Designing a minibinder for a Brachyspira nucleotidyltransferase domain

The starting design is a helical minibinder of 89 residues, set against a polymerase beta nucleotidyltransferase domain-containing protein from Brachyspira hampsonii.

Target: MPFIQKQIILKKLEKEGANKITIFGSFVKKEKSVFNDKSDIDILVNFKETKSMFEIMRIKNELEQMLSRKVDLVPENSIKDYMIESIEENKEVLL

Starting design: SEKEIGISAAKKAVKYLEKKDYENAIKKMIILYYYLKKYDKKVAKKLDKIFAEFMKGKYIQDEEEQKKHVDKYRKKLIKLMKKWLKEEQ

Predicted complex (target, then binder):
């Protein structure tokens, strides 16, 4: 991932109150989703203060516009620990 | 007006949810949410709670379980927004 795109992600999410930001490749090989939502960039995030899911989706949409790439913005508290462990192969910690 | 934008967003979100077009439905529900957050916090909270449960479906690994979960909360989202629309008209 280009340095410029990493800086965009870091600055935007820090401004929104993120205190943990990790870019990863994908979740474990579950291919089909009823959401039909393919992402180019997957971000595991934690916020200092709990955000509504609508606020998280707003931030995701703004990141997609800034990057011109599809983003999946995943709050840590929305997934199980074994799914967090599954991302170790391609992870990059930004914050 | 903000109210007209909120009502339009709710109507469109319901139609997109009925078609299972979730990307477009979510975009409209975000617009509706920010209107409700300003003007009807009780409905905003109800909408947010149901939406958070709906989005948990994204991470359900079993395909049949995911379909059942998503369909359940899709119907709850539609029901809440239709009720709100009826009261606002």
């Amino acid at each position: 991932m280009p340095f410029i795109q990493k800086q965009i992600i870091l600055k935007k999410l820090e401004k929104e109150g993120a205190n943990k930001i990790t870019i990863f490749g994908s979740f474990v090989k579950k291919e089909k989703s009823v959401f039909n939502d393919k992402s180019d960039i997957d971000i595991l995030v934690n916020f200092k203060e709990t955000k509504s899911m609508f606020e998280i989706m707003r931030i995701k949409n703004e990141l997609e516009q800034m990057l011109s790439r599809k983003v999946d913005l995943v709050p840590e508290n929305s997934i199980k620990d074994y799914m967090i462990e599954s991302i170790e192969e391609n992870k990059e910690v930004l914050l | 007006s903000e109210k007209e934008i909120g009502i339009s967003a709710a109507k469109k979100a319901v139609k997109y949810l009925e078609k299972k077009d979730y990307e477009n439905a979510i975009k409209k529900m975000i617009i509706l949410y920010y209107y409700l957050k300003k003007y009807d916090k009780k409905v905003a909270k109800k909408l947010d709670k149901i939406f958070a449960e709906f989005m948990k479906g994204k991470y359900i690994q079993d395909e049949e379980e995911q379909k059942k979960h998503v369909d359940k909360y899709r119907k709850k989202l539609i029901k809440l927004m239709k009720k709100w629309l009826k009261e606002e008209q």

The binder's second and third helices cover a hydrophobic patch formed by the target's Met53, Phe54 and Met57. Nearby, binder Tyr22, Phe54 and Val70 gather around a target loop bearing Val34 and Phe35, while binder Lys58 reaches the target's Asp37 and Asp72.

All structures and effects on binding here are computed, reflecting a model's judgement of the interface rather than a measurement. Each step makes replacements in the best design so far, the incumbent, and is compared with it.

What happens with Tyr33Leu + Leu47Phe + Phe51Val + Glu63Lys? The variant is a much poorer predicted binder, with no reliable placement on the target. Binder Tyr33, Leu47 and Phe51 all lay against target Phe54, and Phe51 also met target Met53 and Met57, whereas Glu63 had no regular partner. Shrinking two aromatic residues may hollow out this core, though no single replacement can be blamed.

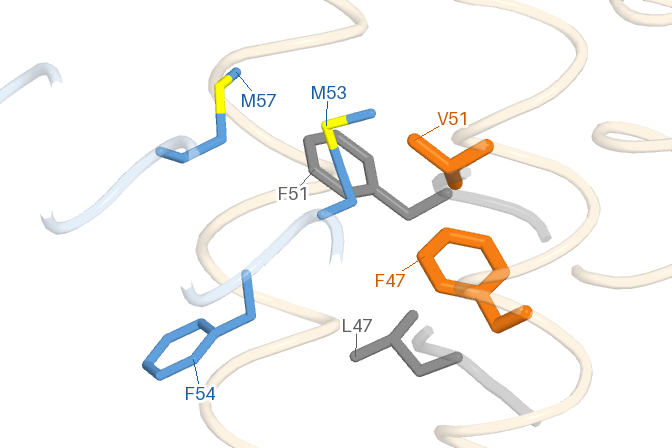
Phe51Val and Leu47Phe beside target Met53, Phe54 and Met57, with old side chains gray, new ones orange and target residues blue. In every panel, a dashed line is a polar contact in that particular model; only those that persist from model to model count as bonds in the text.

How does Tyr34Leu + Lys37Pro + Lys58Glu + Val70Phe fare? It is expected to be a far weaker binder, and its position is uncertain. Binder Tyr34 hydrogen-bonded to target Arg58, Lys37 paired with target Glu55, and Val70 touched target Val34 and Phe35. Proline could disrupt the helix, and glutamate at binder position 58 would face the aspartates that lysine attracted, so there are several plausible causes.

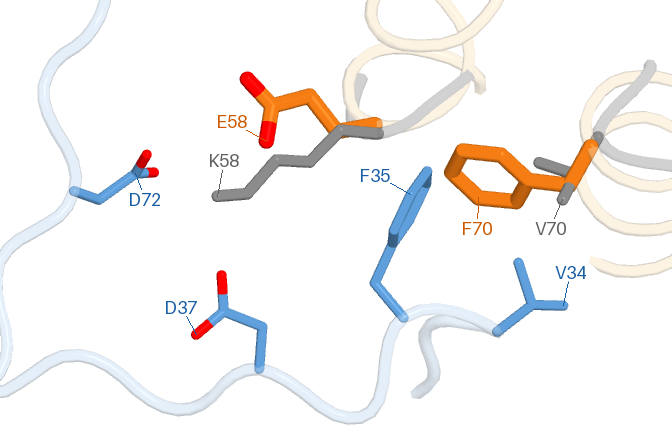
Lys58Glu and Val70Phe, overlaid on the earlier pose, with target Val34, Phe35, Asp37 and Asp72.

What about Phe51Asn + Ala52Ser + Lys58Ser + Tyr59Asn? This too is a much poorer predicted binder that cannot be placed with confidence. Binder Ala52 only grazed target Met53, but Phe51 covered the hydrophobic patch, Lys58 made salt bridges, and Tyr59 lay against target Phe27, Val74, Ile79 and Met83. Short polar side chains probably cannot fill those spaces.

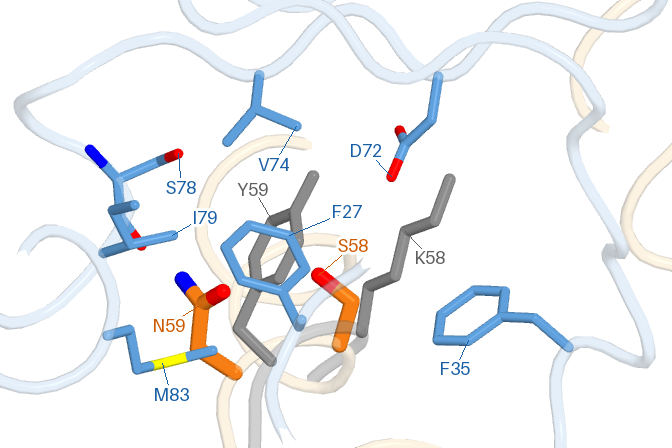
Tyr59Asn and Lys58Ser, overlaid on the earlier pose, with target residues including Phe27, Phe35, Asp37, Asp72, Val74 and Met83.

Does Leu47Val + Asp48Gln + Lys58Tyr + Asp62Asn help? No, a much weaker binder is expected. Binder Val47 and Gln48 still touch target Phe54, but Gln48 lacks the aspartate's hydrogen bond to the backbone of target Met53, and position 62 stays out of contact. Binder Tyr58 gains a backbone hydrogen bond to target Lys30 but gives up the salt bridges, and neighbouring Tyr59 loses its bond to target Asp72. The polar losses may outweigh the gain.

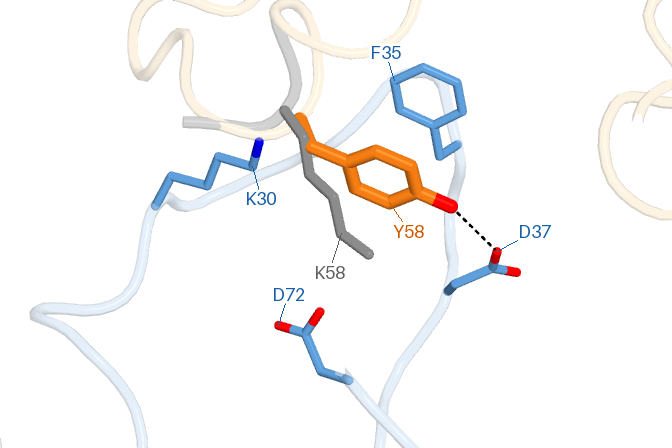
Lys58Tyr with target Lys30, Phe35, Asp37 and Asp72.

What does Gln61Pro do? It gives a better predicted binder and becomes the incumbent. The glutamine, in a binder loop, only brushed target Lys30 and Met83, whereas proline rests against target Tyr82. Binder Tyr59 leaves target Ile79 but gains a backbone hydrogen bond to Tyr82. A nonpolar side chain seems to suit this aromatic neighbour.

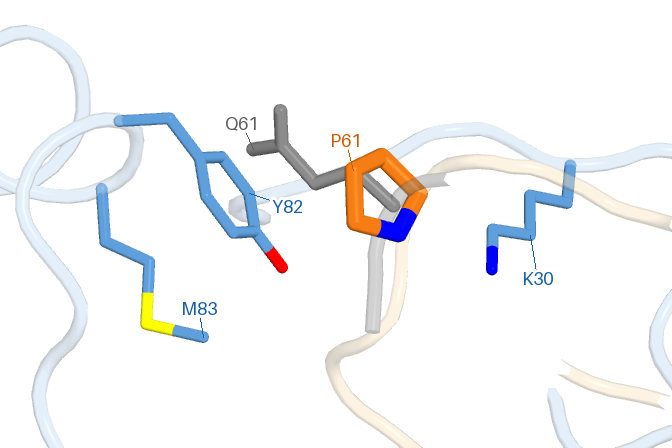
Gln61Pro with target Lys30, Tyr82 and Met83.

Where does Glu23Gln + Phe51Leu lead? It leads to a far poorer predicted binder. Binder position 23 trades the incumbent's salt bridge with target Lys70 for a hydrogen bond to the backbone of target Phe35. Leu51 reaches the same target residues as the phenylalanine, but binder Tyr33 and Tyr34 lose their hydrogen bonds to target Ser52 and Arg58. Either the lost charge or the smaller core residue could unsettle the second helix.

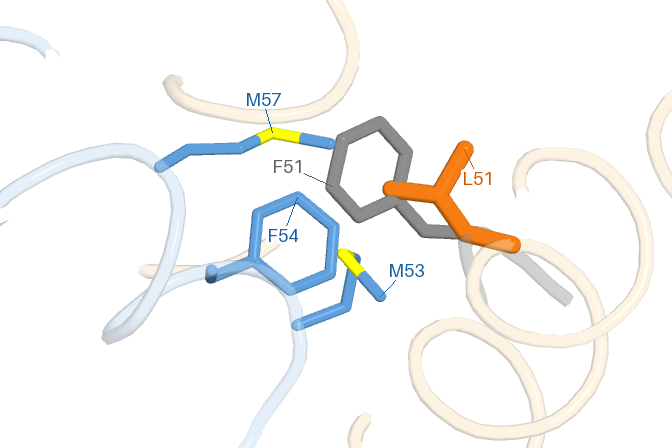
Phe51Leu with target Met53, Phe54 and Met57.

How does the design respond to Tyr33Arg + Gln66Leu? It is expected to be a much weaker binder, and it shifts on the target. Binder Arg33 still touches target Phe54 but lacks the tyrosine's bond to Ser52. Binder Gln66 hydrogen-bonded to the backbone of target Val34, which a leucine side chain cannot do, and Leu66 ends up against target Met53 and Met57. Both original residues may help fix the binder's orientation.

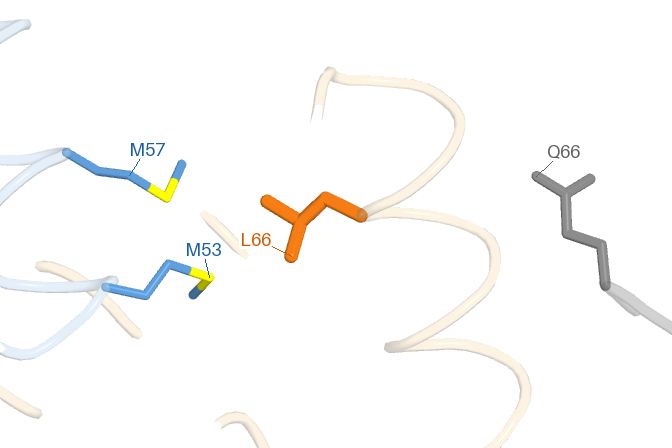
Gln66Leu with target Met53 and Met57, the old binder overlaid on the new pose.

What follows from Met29Leu + Leu47Glu? The result is a poorer predicted binder. Both binder positions still touch target Phe54, but a carboxylate is probably a poor neighbour for that nonpolar ring. The binder also loses its links to target Lys70 and Ser52, and the two replacements cannot be judged separately.

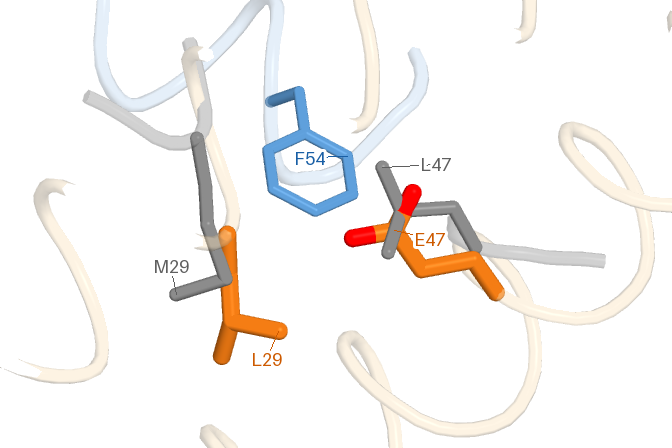
Met29Leu and Leu47Glu beside target Phe54.

Does Asp48Asn matter? Predicted binding is about the same, so the incumbent stays. Asparagine keeps the contacts with target Ser52 and Phe54 and the hydrogen bond to the Met53 backbone, adding one to the Phe54 backbone. Apparently a short polar side chain serves here with or without a charge.

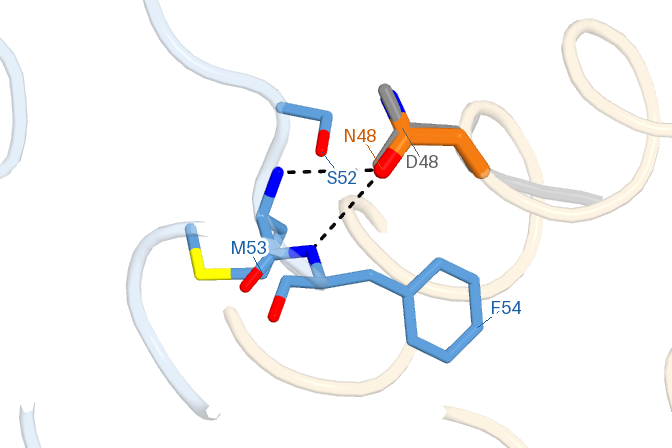
Asp48Asn with target Ser52, Met53 and Phe54.

And Leu47Glu + Lys58His? This pair is expected to make a far weaker binder. Binder Glu47 again puts a charge beside target Phe54. Binder His58 keeps contact with target Phe35 but bonds to target Lys29 instead of the aspartates, and binder Tyr59 loses its backbone bond to target Tyr82. Glu47 has now appeared in two losing variants, which makes it suspect without clearing the histidine in this setting.

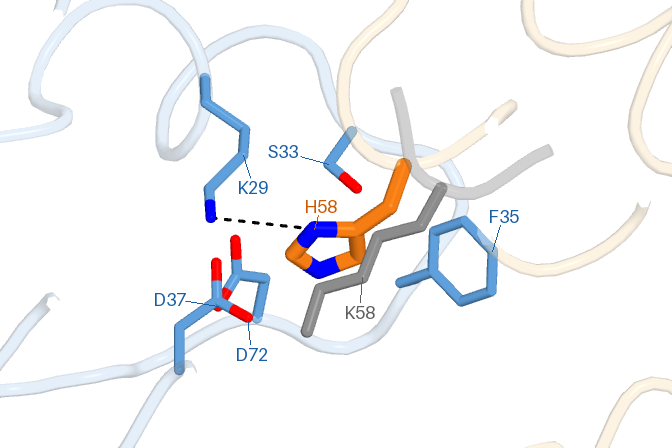
Lys58His with target Lys29, Ser33, Phe35, Asp37 and Asp72.

What comes of Tyr33Ile + Pro61Tyr? A much poorer predicted binder emerges, in a shifted pose. Binder position 33 leaves target Ser52 and Phe54 for Met83, while Tyr61 finds no lasting partner where proline had target Tyr82. The pose has now moved or become uncertain in every variant lacking Tyr33, although that residue has never been replaced alone.

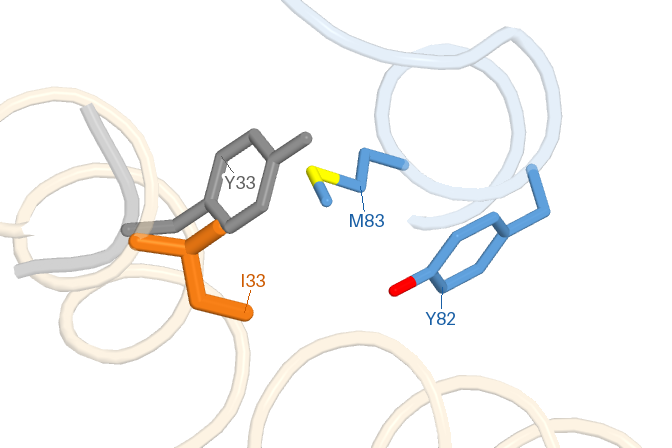
Tyr33Ile with target Tyr82 and Met83, the old binder overlaid on the new pose.

How does Tyr22Phe + Tyr34Leu compare? It is expected to be a much weaker binder. Binder Phe22 preserves the contacts with target Val34 and Phe35. Leu34, however, loses touch with the target, where tyrosine both lay along Arg58 and hydrogen-bonded to it, and binder Ile30 loses that arginine too. Position 34 is the likelier cause, though it is not isolated.

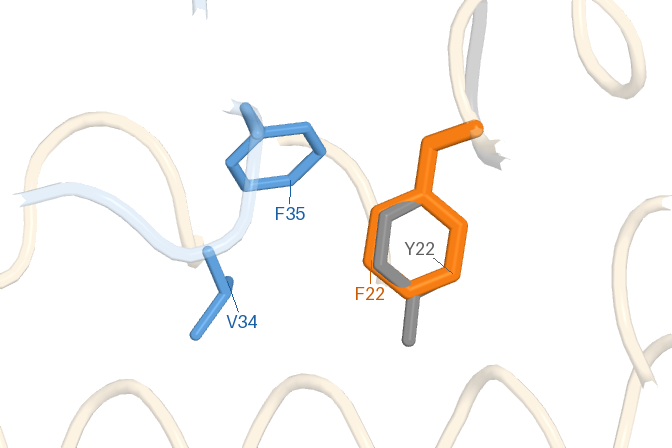
Tyr22Phe with target Val34 and Phe35.

What is the effect of Lys37Glu? On its own it makes a far poorer predicted binder. The lysine formed a salt bridge with target Glu55, while the glutamate makes no consistent contact. Binder Ile30 also parts from target Arg58, and Tyr59 loses its bond to target Tyr82. Replacing attraction with repulsion probably explains the decline.

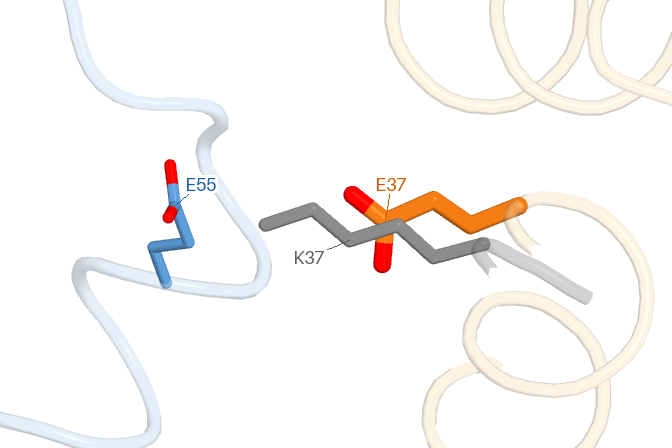
Lys37Glu with target Glu55.

Does Ile26Ala change anything? Yes, the variant is expected to be a weaker binder. Isoleucine sat against target Met57, which alanine scarcely reaches. Binder Met55 also loses Met57, and Ile30 loses target Arg58, suggesting that the bulk at position 26 supports the packing around it.

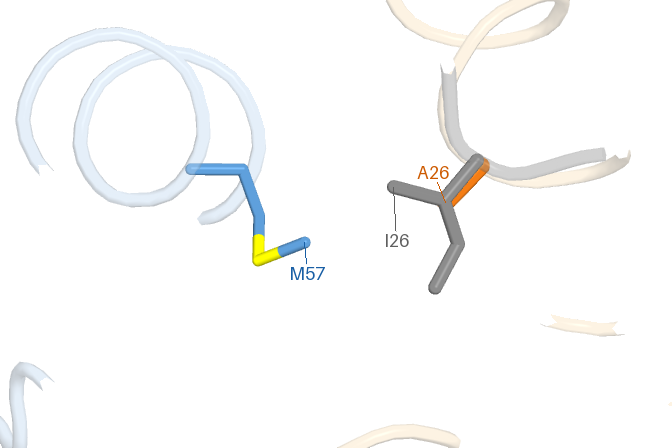
Ile26Ala with target Met57.

What do we get from Pro61Leu + Gln66Glu? We get a better predicted binder, which takes over as the incumbent. Binder Leu61 keeps target Tyr82 and also reaches Val28, so proline's rigidity does not appear essential. Binder Glu66 retains the hydrogen bond to the target Val34 backbone, adding one to Ser33 and a salt bridge with Lys30. The backbone at binder Gly57 and Lys58 now bonds to target Lys30 as well. Either replacement, or both, could account for the gain.

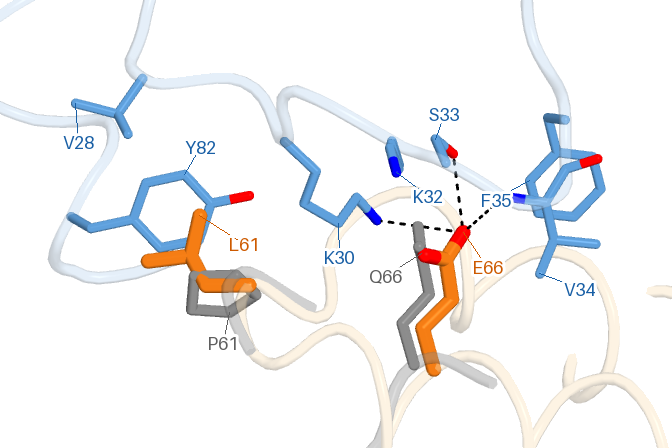
Gln66Glu and Pro61Leu with target Val28, Lys30, Lys32, Ser33, Val34, Phe35 and Tyr82.

How about Leu47Phe alone? It is about as good a predicted binder as the incumbent, which remains in place. Phenylalanine lies against target Phe54 just as leucine did, so either large hydrophobic side chain seems to fit.

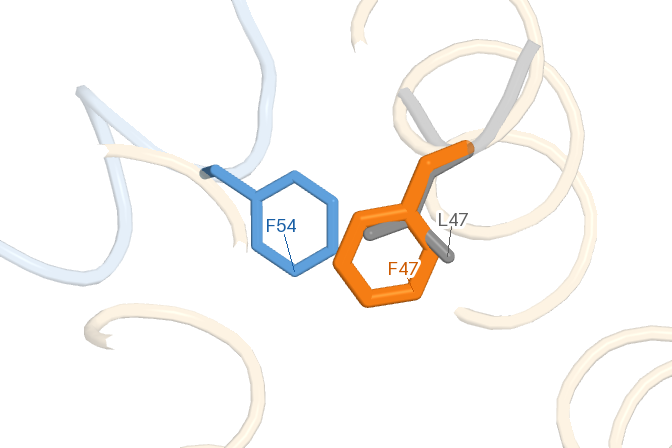
Leu47Phe beside target Phe54.

What happens with Leu47Phe + Asp48Asn + Phe54Met + Lys58His? The variant is expected to be a stronger binder, and it becomes the incumbent. Binder Phe47 and Asn48 make the same contacts as when tried singly, and binder Met54 keeps the contact with target Phe35. His58 now hydrogen-bonds to target Asp37 and Asp72, replacing the lysine's salt bridge with Asp72. Binder Tyr59 gives up its bond to Asp72 and settles against target Val74 and Ser78.

The first two replacements were neutral alone, which points toward positions 54 and 58 or a joint effect. Histidine sat differently in the losing variant with Glu47, so its value probably depends on its surroundings.

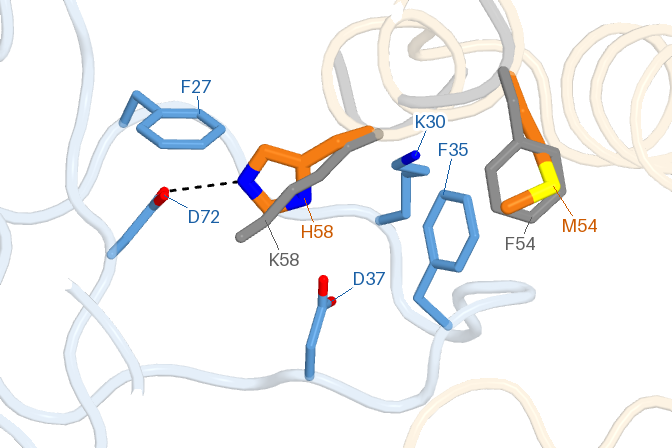
Lys58His and Phe54Met with target Phe27, Lys30, Phe35, Asp37 and Asp72.

What does Met55Leu do? It yields a much poorer predicted binder. Leucine touches the same target residues, Phe35, Met53 and Met57, so its own contacts do not explain the drop. Binder His58 no longer lies against target Asp72, however, and Tyr59 loses target Val74 and Ser78. The branched side chain may seat the helix differently from flexible methionine.

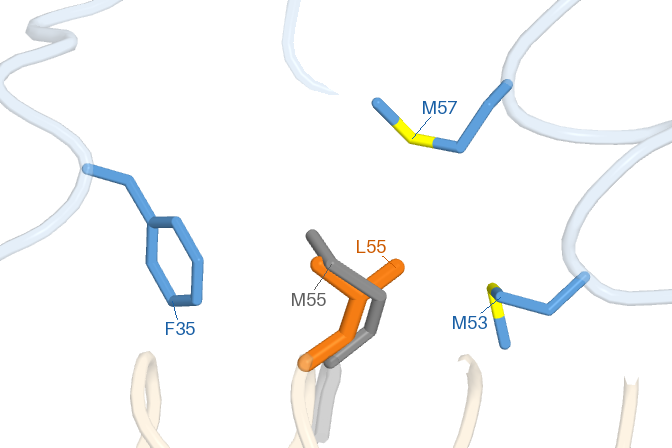
Met55Leu with target Phe35, Met53 and Met57.

The best design overall carries Leu47Phe + Asp48Asn + Phe54Met + Lys58His + Gln61Leu + Gln66Glu relative to the start. It is a far better predicted binder than the starting design, with a confidently modelled interface.

Final design: SEKEIGISAAKKAVKYLEKKDYENAIKKMIILYYYLKKYDKKVAKKFNKIFAEMMKGHYILDEEEEKKHVDKYRKKLIKLMKKWLKEEQ

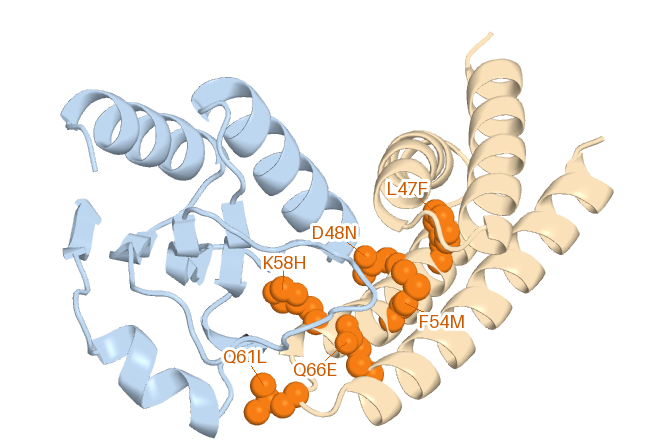
The whole final complex, with the target pale blue, the binder pale orange and side chains that differ from the start as orange spheres.

So what does this target want? The predictions favor substantial hydrophobic side chains over its Met53, Phe54 and Met57: isoleucine at binder position 26, leucine or phenylalanine at 47, methionine at 55 and, on evidence from combined replacements, phenylalanine at 51. Around that core they favor lysine at binder position 37 opposite target Glu55, aspartate or asparagine at 48 against the target backbone, and probably tyrosines at 33 and 34 for target Ser52 and Arg58.

Along the target's loops, the best predictions keep binder Tyr59 and place leucine at 61 against target Val28 and Tyr82, with glutamate at 66 beside target Lys30. Binder position 58 does best with a side chain that engages the target's aspartates, either lysine or, in a suitable setting, histidine. The predictions argue against an acid facing target Glu55, against shrinking or reshaping the core, and, less directly, against glutamate beside target Phe54.